# Mutating a nanobody against a ribonuclease P protein

The target is the ribonuclease P protein component from Brachybacterium.

Target sequence: MAGSTWSRHRLRSSDDFSAVTRGGVRSARSHVVVHLALLEQGDDAPRVGFVVSKKVGNSVIRHRVARRFREIVRHHLAEFPTGSTAVLRALPGIEQIPFTDLEDEVLGALGTATRKLEKRRAAASSAS

Starting nanobody, numbered sequentially along the chain: QVQLQESGGGLVQAGGSLRLSCAKSGRTSGIVEMGWFRQAPGKEREFVAAIRLYVGTTNYADSVKGRFTILRDKGMNTAYLQMNSLEPEDTAVYYCAAEYRGYIDRGGEIFWGQGTQVTVSS

This is the structural model for those sequences.
């Protein structure tokens, strides 16, 4: 079932949230920020966490936003690099855009973050 | 439903070049990959090239590596296939394909264009 597949990919550790947001690469769009890092072994399934703060809205709004994030990740899990850990952070106004616009923002930010991560790893390999 | 419109096909002499275009319209959200397949008379449709729209990674069939280049525009609404050093064996109907990724354990949903003829004369 889709719900149990999602639970295996949910980011659960507060230490991992911090590691990704402080140590990972970052890409922003109008309504979402994607943080991305390689915290797991290279063949591990991606893990994704969400940050939806009170700046975004009341609890009803925040639950809706989190649900939309889960749906987007579930549909596009293959776009997340293997072994990666990601954090999707909601920005104010996110509740007012259509799902399809949010989907494109997440995919776009993830694509940019993935390229940044690859570039950082390539630079590290050249320096050694 | 996403809709795909190919253009740029035609007749060209061996050694020549053509550039195919494929524009997506309609429901285009969530399309993560675009590519090209071709089908010569009496043969099965075969993969030519694909590009992941958001990360930019490309993949090519062995038979076209070094001769064909797949590109996308900035808006990621159009994929192009630059075909150089064309050979008579490249003659086929070229189909644009677009893919919406599904769940991990299932392939995505693929949408097809109507095709554009490429004919390479000796």
């Amino acid at each position: 079932m889709a719900g149990s597949t999602w639970s295996r990919h949910r980011l659960r550790s507060s230490d991992d949230f911090s590691a990704v947001t402080r140590g990972g690469v970052r890409s922003a769009r109008s309504h979402v920020v994607v943080h991305l890092a390689l915290l797991e072994q290279g063949d591990d399934a991606p893990r994704v966490g969400f940050v939806v703060s009170k700046k975004v809205g009341n609890s009803v709004i925040r639950h809706r936003v989190a649900r939309r994030f889960r749906e987007i990740v579930r549909h596009h899990l293959a776009e997340f690099p293997t072994g990666s850990t990601a954090v999707l952070r909601a920005l104010p106004g996110i509740e007012q855009i259509p799902f399809t616009d949010l989907e494109d923002e997440v995919l776009g930010a993830l694509g940019t973050a993935t390229r940044k991560l690859e570039k950082r790893r390539a630079a590290a390999s050249s320096a050694s | 439903q996403v809709q795909l419109q190919e253009s740029g096909g035609g007749l060209v002499q061996a050694g020549g070049s053509l550039r195919l275009s494929c524009a997506k319209s309609g429901r285009t959200s969530g399309i993560v990959e675009m590519g090209w397949f071709r089908q010569a008379p009496g043969k099965e449709r075969e993969f030519v090239a694909a590009i992941r729209l958001y990360v930019g990674t490309t993949n090519y069939a062995d038979s076209v590596k070094g001769r064909f280049t797949i590109l996308r525009d900035k808006g990621m609404n159009t994929a192009y296939l630059q075909m150089n050093s064309l050979e008579p064996e490249d003659t086929a109907v070229y189909y644009c394909a677009a893919e919406y990724r599904g769940y991990i354990d299932r392939g995505g949903e693929i949408f097809w264009g109507q095709g554009t003829q490429v004919t390479v004369s000796s």

All structures and binding outcomes here are computed rather than measured.

## Step 1: p.Glu99Gln/p.Tyr103Pro

Both mutations fall in the nanobody's CDR3. The starting design has no reliable placement on the target, so we cannot say what Glu99 or Tyr103 touches. In the prediction, the double change seems to help, and it becomes the parent sequence.

The nanobody now docks, although neither Gln99 nor Pro103 holds a consistent contact. Removing a charge and stiffening the backbone may shape the loop favorably, but the contacts do not explain the gain.

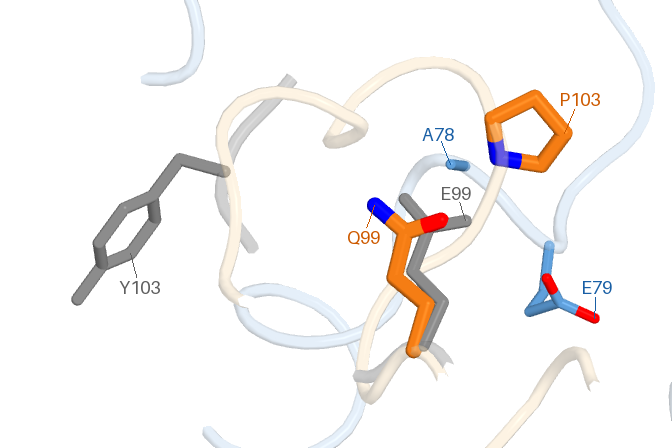
The p.Tyr103Pro/p.Glu99Gln sites in superposition near target Ala78 and Glu79, with old side chains gray, new ones orange and target residues blue. Only one of the repeated predictions is pictured each time, with dashes for its possible hydrogen bonds; the text goes by what most predictions agree on, which may be fewer bonds.

## Step 2: p.Gly30Asn/p.Asp105Met

Gly30 in CDR1 grazes target His76, Glu103, Asp104 and Leu107, while Asp105 in CDR3 has no regular partner. The pair is expected to weaken binding greatly, so the parent sequence stays.

No dependable complex emerges. With four target residues so close to Gly30, there may be no room for a side chain, though the methionine could also be responsible.

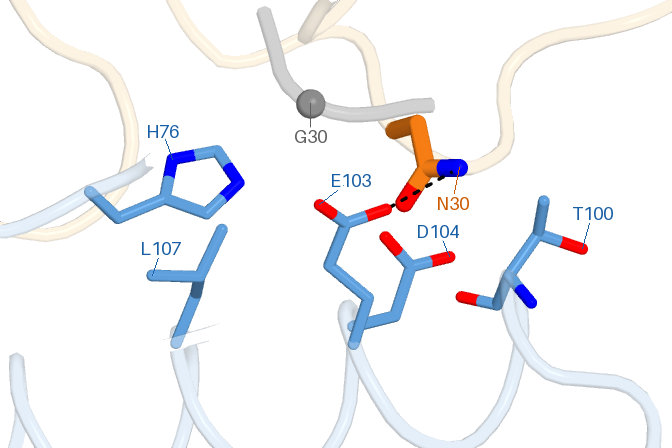
The p.Gly30Asn site among target His76, Thr100, Glu103, Asp104 and Leu107.

## Step 3: p.Tyr54His/p.Pro103Ala

Tyr54 in CDR2 lies against target Leu107 and Gly108, hydrogen-bonds to target Asp104 and makes a backbone hydrogen bond with target Arg115. Pro103 in CDR3 has no lasting contact. Following these mutations, the nanobody is predicted to bind far more weakly, and neither is kept.

The docking becomes uncertain. Histidine is smaller and more polar than tyrosine and probably covers this stretch of helix less well; losing the proline may also loosen CDR3.

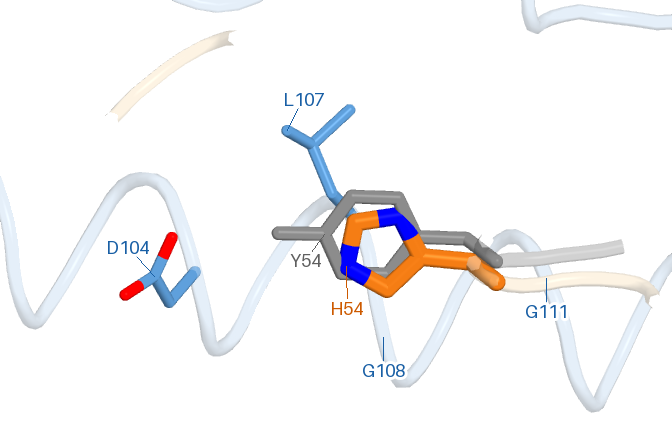
An overlay of p.Tyr54His beside target Asp104, Leu107, Gly108 and Gly111.

## Step 4: p.Tyr54His/p.Val55Ile

The same replacement of Tyr54 now comes with a mutation of its CDR2 neighbor Val55, which rests on target Thr114. This change seems to hurt predicted binding badly and is dropped.

There is no trustworthy placement, even with Pro103 intact. That points toward the shared histidine, although the bulkier isoleucine could carry its own cost.

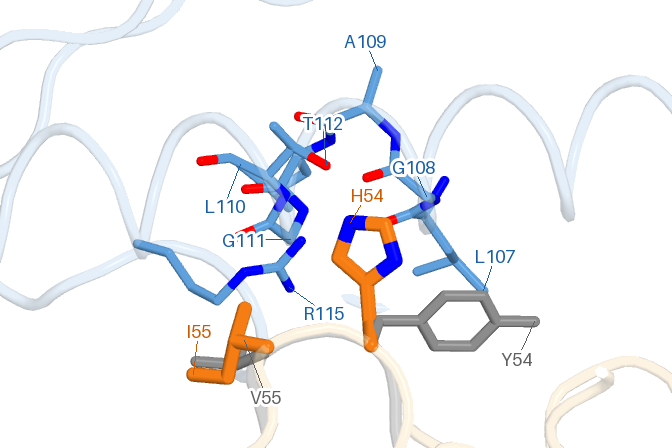
An overlay of p.Tyr54His/p.Val55Ile along target Leu107 through Thr112, with Arg115.

## Step 5: p.Ser29His/p.Tyr54Met/p.Pro103Trp

Ser29 in CDR1 sits against target Thr100 and hydrogen-bonds to target Glu103. It changes together with the helix-covering Tyr54 and the unengaged Pro103. The combination is expected to weaken binding sharply, leaving the parent sequence in place.

The new contacts cannot be assigned. Methionine offers neither a flat ring nor a hydroxyl, and the other two mutations add considerable bulk, so any of the three loops could be disturbed.

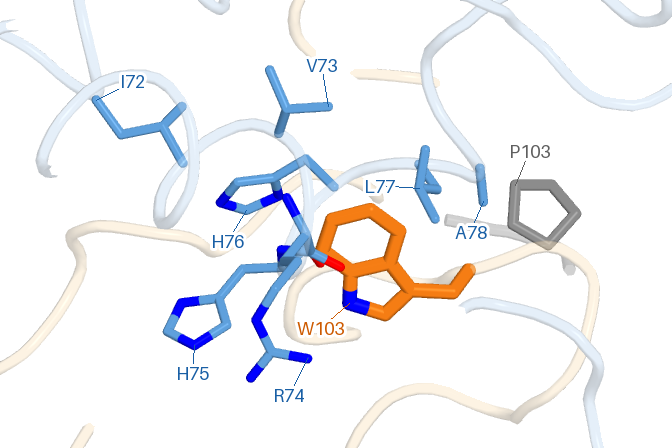
An overlay of p.Pro103Trp near target Ile72 through Ala78.

## Step 6: p.Arg101Met/p.Pro103Lys

Within CDR3, Arg101 only brushes target His75, and Pro103 has no stable partner. With both replaced, the nanobody is predicted to bind much more weakly, and the variant is set aside.

It finds no settled position. Such light contacts hardly account for that, but moving the positive charge and freeing the backbone might reshape the loop.

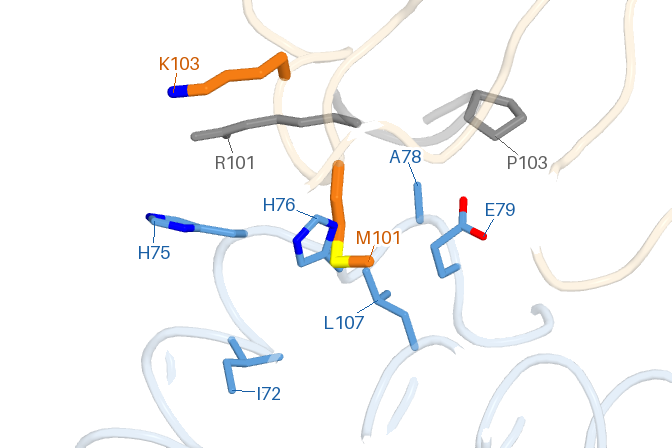
An overlay of p.Arg101Met/p.Pro103Lys near target His75, His76, Ala78 and Glu79.

## Step 7: p.Ser29Asp/p.Val32Gln/p.Tyr100His

In CDR1, Ser29 meets target Thr100 and Glu103, and Val32 nestles against target Glu79 and Leu107. Tyr100 in CDR3 skims target His76. As modelled, the triple change seems to hurt a great deal, and it is not carried forward.

The complex is too uncertain to inspect. Plausibly Asp29 is repelled by target Glu103, or the polar Gln32 suits the target leucine less well than a compact hydrophobe does.

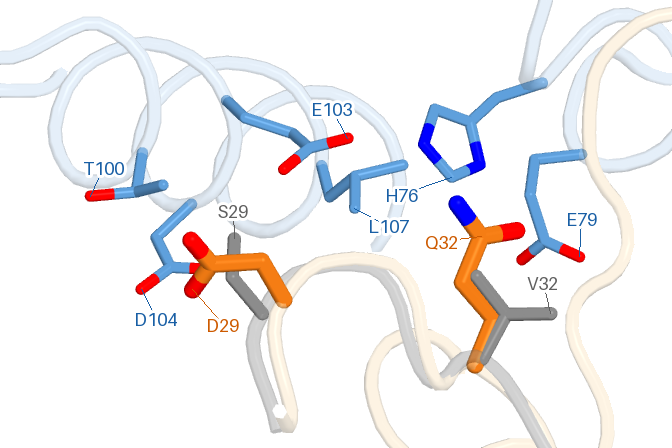
An overlay of p.Val32Gln/p.Ser29Asp facing target Glu79, Thr100, Glu103 and Leu107.

## Step 8: p.Tyr54Phe/p.Gly102Arg/p.Asp105Leu

Tyr54, the hydrogen-bond partner of target Asp104, keeps its ring but loses its hydroxyl. Gly102 and Asp105 in CDR3 make no persistent contacts. These mutations are expected to weaken binding severely, and the parent sequence stands.

No convincing docking remains. It is tempting to blame the hydroxyl, but replacing a loop glycine with arginine could equally upset CDR3, and this step cannot separate the effects.

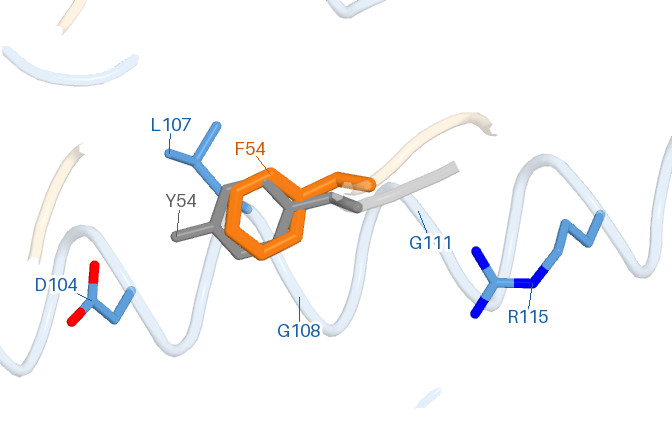
The p.Tyr54Phe site with target Asp104, Leu107, Gly108, Gly111 and Arg115.

## Step 9: p.Ser29Ala/p.Ile104Val

Ser29 contacts target Thr100 and Glu103, and Ile104 in CDR3 just reaches target Ala78. Following these two small truncations, computed binding is far weaker, so both are discarded.

The nanobody no longer has a clear placement. Alanine cannot offer a side-chain hydrogen bond to the target glutamate, which may matter, though the shorter valine could also alter CDR3 packing.

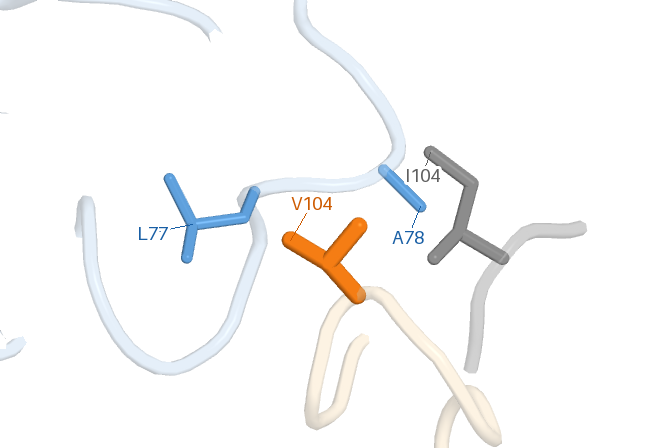
An overlay of p.Ile104Val beside target Leu77 and Ala78.

## Step 10: p.Thr57Ser/p.Asp105Leu/p.Ile110Leu

Thr57 in CDR2 and Asp105 and Ile110 in CDR3 all lack sustained contact with the target. The change seems to help predicted binding, and all three mutations enter the parent sequence.

The new residues are no more engaged than the old. Elsewhere, however, Arg101 now leans on and hydrogen-bonds to target His75, and Pro103 settles against target Ala78, suggesting an indirect adjustment of CDR3. Tyr54 loses its hydrogen bond to target Asp104, so that bond appears dispensable in this background.

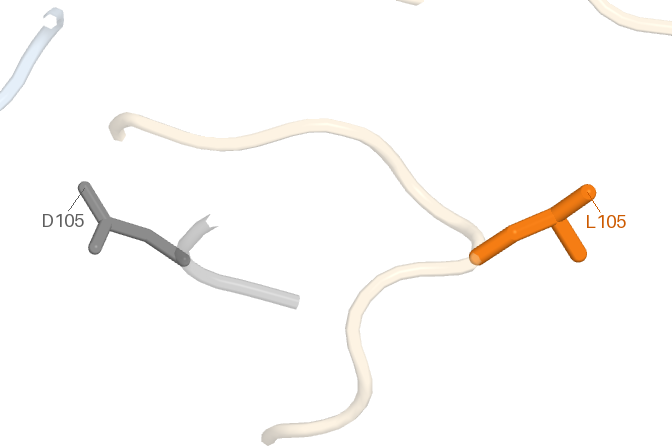
An overlay of p.Asp105Leu, with no target residue near enough to draw.

## Step 11: p.Arg52Trp/p.Arg101His

Arg52 in CDR2 forms a salt bridge with target Glu79. Arg101 forms another with target Glu103, besides lying against target His75 and His76 and hydrogen-bonding to the former. Replacing both is expected to weaken binding drastically, and the arginines stay.

The variant cannot be placed reliably. Neither replacement supplies arginine's long reach and dependable positive charge, so losing the salt bridges is a likely cause.

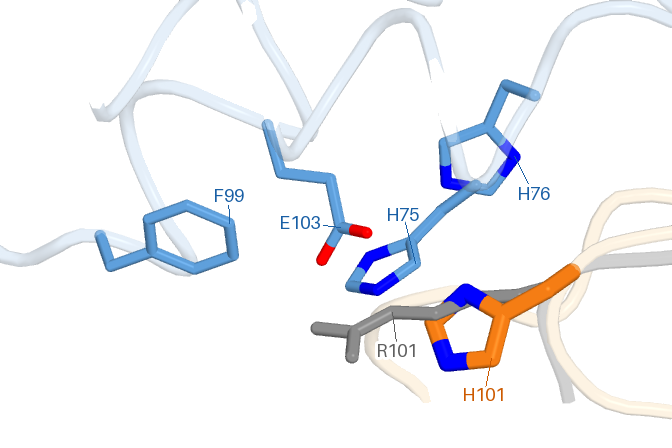
An overlay of p.Arg101His among target His75, His76, Phe99 and Glu103.

## Step 12: p.Leu53Trp/p.Val55Ala

These CDR2 positions flank Tyr54. Leu53 has no consistent target contact, while Val55 rests on target Thr114. Following the two mutations, the nanobody is predicted to bind more strongly, and this becomes the parent sequence.

Trp53 finds no regular partner, but Ala55 makes a backbone hydrogen bond with target Arg115. Tyr54 regains its bond to target Asp104, and Tyr100 gains a backbone hydrogen bond with target His76, while Pro103 eases off target Ala78. The smaller residue at 55 may let CDR2 sit closer to the helix, although the tryptophan could contribute indirectly.

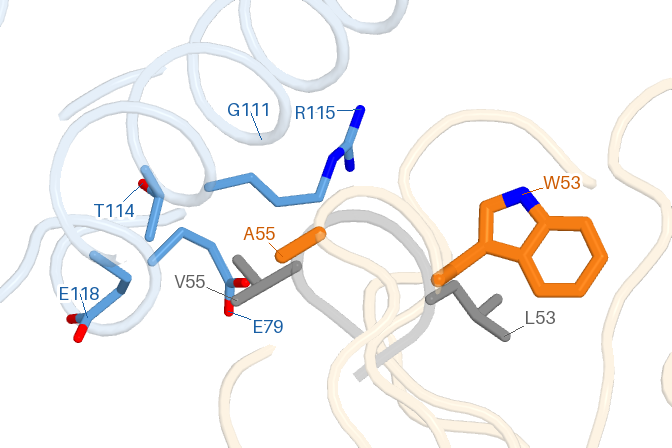
The p.Val55Ala/p.Leu53Trp sites with target Glu79, Gly111, Thr114, Arg115 and Glu118.

## Step 13: p.Gly56Tyr/p.Tyr100Arg

Gly56 in CDR2 makes glancing contact with target Arg115, and Tyr100 in CDR3 has its backbone bond with target His76. In the prediction this change seems to help, and the parent sequence takes both mutations.

Tyr56 now lies against target Arg115, and Arg100 preserves the backbone bond. Two hydrogen bonds disappear: Ser29 to the backbone of target Thr100, and Arg101 to target His75. An aromatic ring is a good partner for arginine, so the added packing may outweigh those losses, but neither mutation is tested alone.

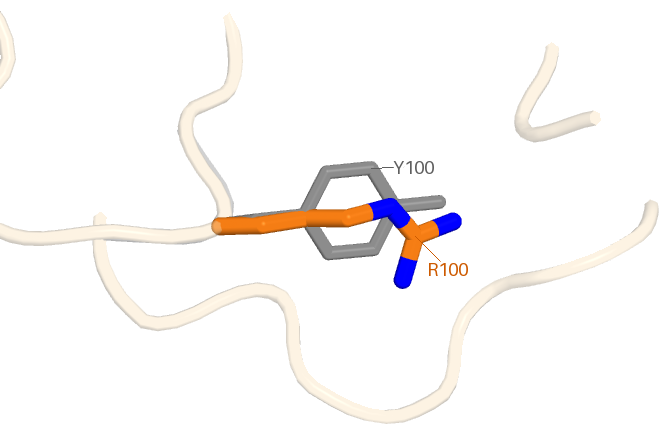
The p.Tyr100Arg site, with no target residue close enough to show.

## Step 14: p.Ser29Asp/p.Arg52Thr/p.Tyr54Asn

Ser29 touches target Thr100, Arg52 pairs with target Glu79, and Tyr54 spans target Asp104, Leu107, Gly108 and Arg115. The three mutations are expected to weaken binding greatly and are not retained.

No credible complex results. Losing a salt bridge and an aromatic surface while adding negative charge near an acidic patch is probably too much for this interface.

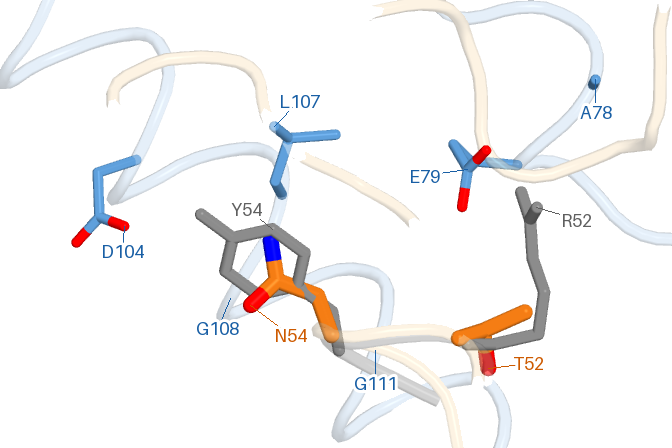
An overlay of p.Tyr54Asn/p.Arg52Thr near target Glu79, Asp104, Leu107 and Gly108.

## Step 15: p.Tyr54Ile/p.Pro103Phe

Tyr54 covers target Leu107 and Gly108, while Pro103 now lightly touches target Ala78. After these mutations, modelled binding is much weaker, and the parent sequence is unchanged.

The placement is again unresolved. Branched isoleucine probably cannot lie over a helix glycine as a flat ring can, though exchanging the proline may also be costly.

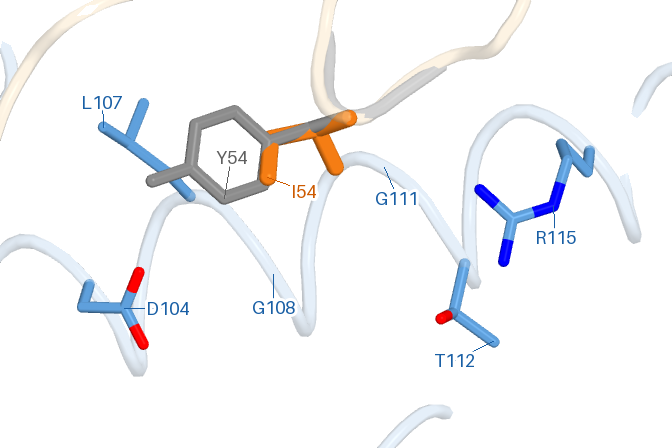
An overlay of p.Tyr54Ile against target Asp104, Leu107, Gly108 and Arg115.

## Step 16: p.Ser29Lys/p.Ala55Trp/p.Arg101Gly

Ser29 rests on target Thr100, and Ala55 by now only grazes target Gly111, Thr114 and Arg115. Arg101 lies against target His75, close to the like charge of target Arg74. The change seems to hurt predicted binding heavily and is rejected.

There is no reliable docking to read. Any relief of charge repulsion is presumably outweighed by lost packing at 101, or by crowding where two small residues become large.

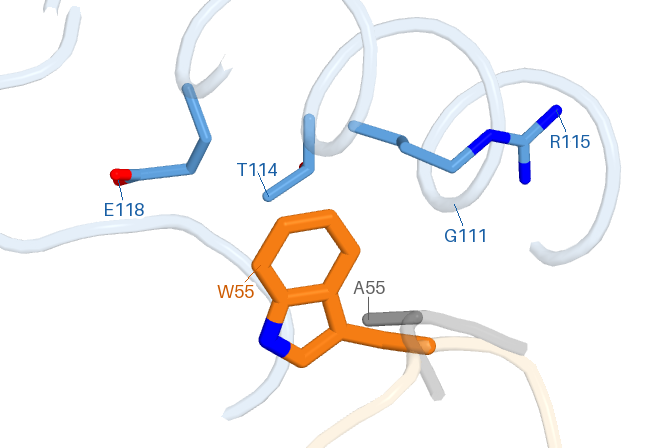
The p.Ala55Trp site beside target Gly111, Thr114, Arg115 and Glu118.

## The resulting design and what the target asks for

The best design comes from step 13 and carries p.Leu53Trp/p.Val55Ala/p.Gly56Tyr/p.Thr57Ser in CDR2 and p.Glu99Gln/p.Tyr100Arg/p.Tyr103Pro/p.Asp105Leu/p.Ile110Leu in CDR3. It is predicted to bind far better than the start, with a confidently modelled interface on the target's helices.

Final sequence: QVQLQESGGGLVQAGGSLRLSCAKSGRTSGIVEMGWFRQAPGKEREFVAAIRWYAYSTNYADSVKGRFTILRDKGMNTAYLQMNSLEPEDTAVYYCAAQRRGPILRGGELFWGQGTQVTVSS

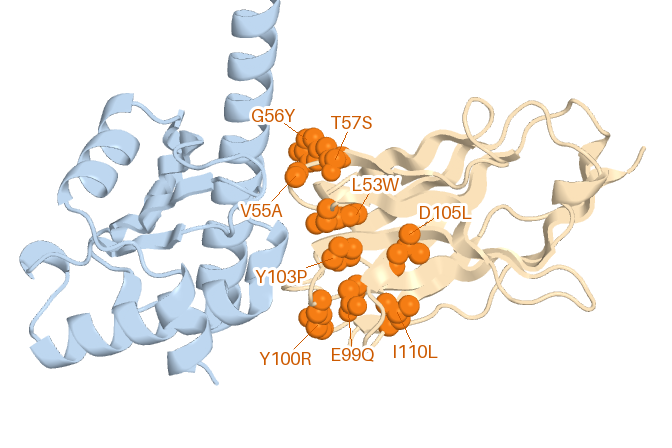
The whole final complex, with the target pale blue, the nanobody pale orange and side chains that differ from the start as orange spheres.

The predictions favor a binder whose CDR2 lays a tyrosine at 54 over target Leu107 and Gly108, within hydrogen-bonding reach of target Asp104 and Arg115. Around it, they favor an arginine at 52 for target Glu79, a small residue at 55, and an aromatic ring at 56 against target Arg115.

In CDR1 they favor compact residues: Ser29 at target Thr100, Gly30 where space looks tight, and hydrophobic Val32 against target Glu79 and Leu107. CDR3 contributes a backbone hydrogen bond between position 100 and target His76, and the long side chain of Arg101 against target His75. Pro103 and other residues with little direct contact may help by shaping the loop.

The changes to avoid, on these predictions, are replacing the binder's Tyr54, Ser29 or Pro103, removing Arg52 or Arg101, enlarging positions 30 or 55, and making position 32 polar. Each was tried only alongside other mutations, so the case is strongest where the pattern repeats, above all at Tyr54.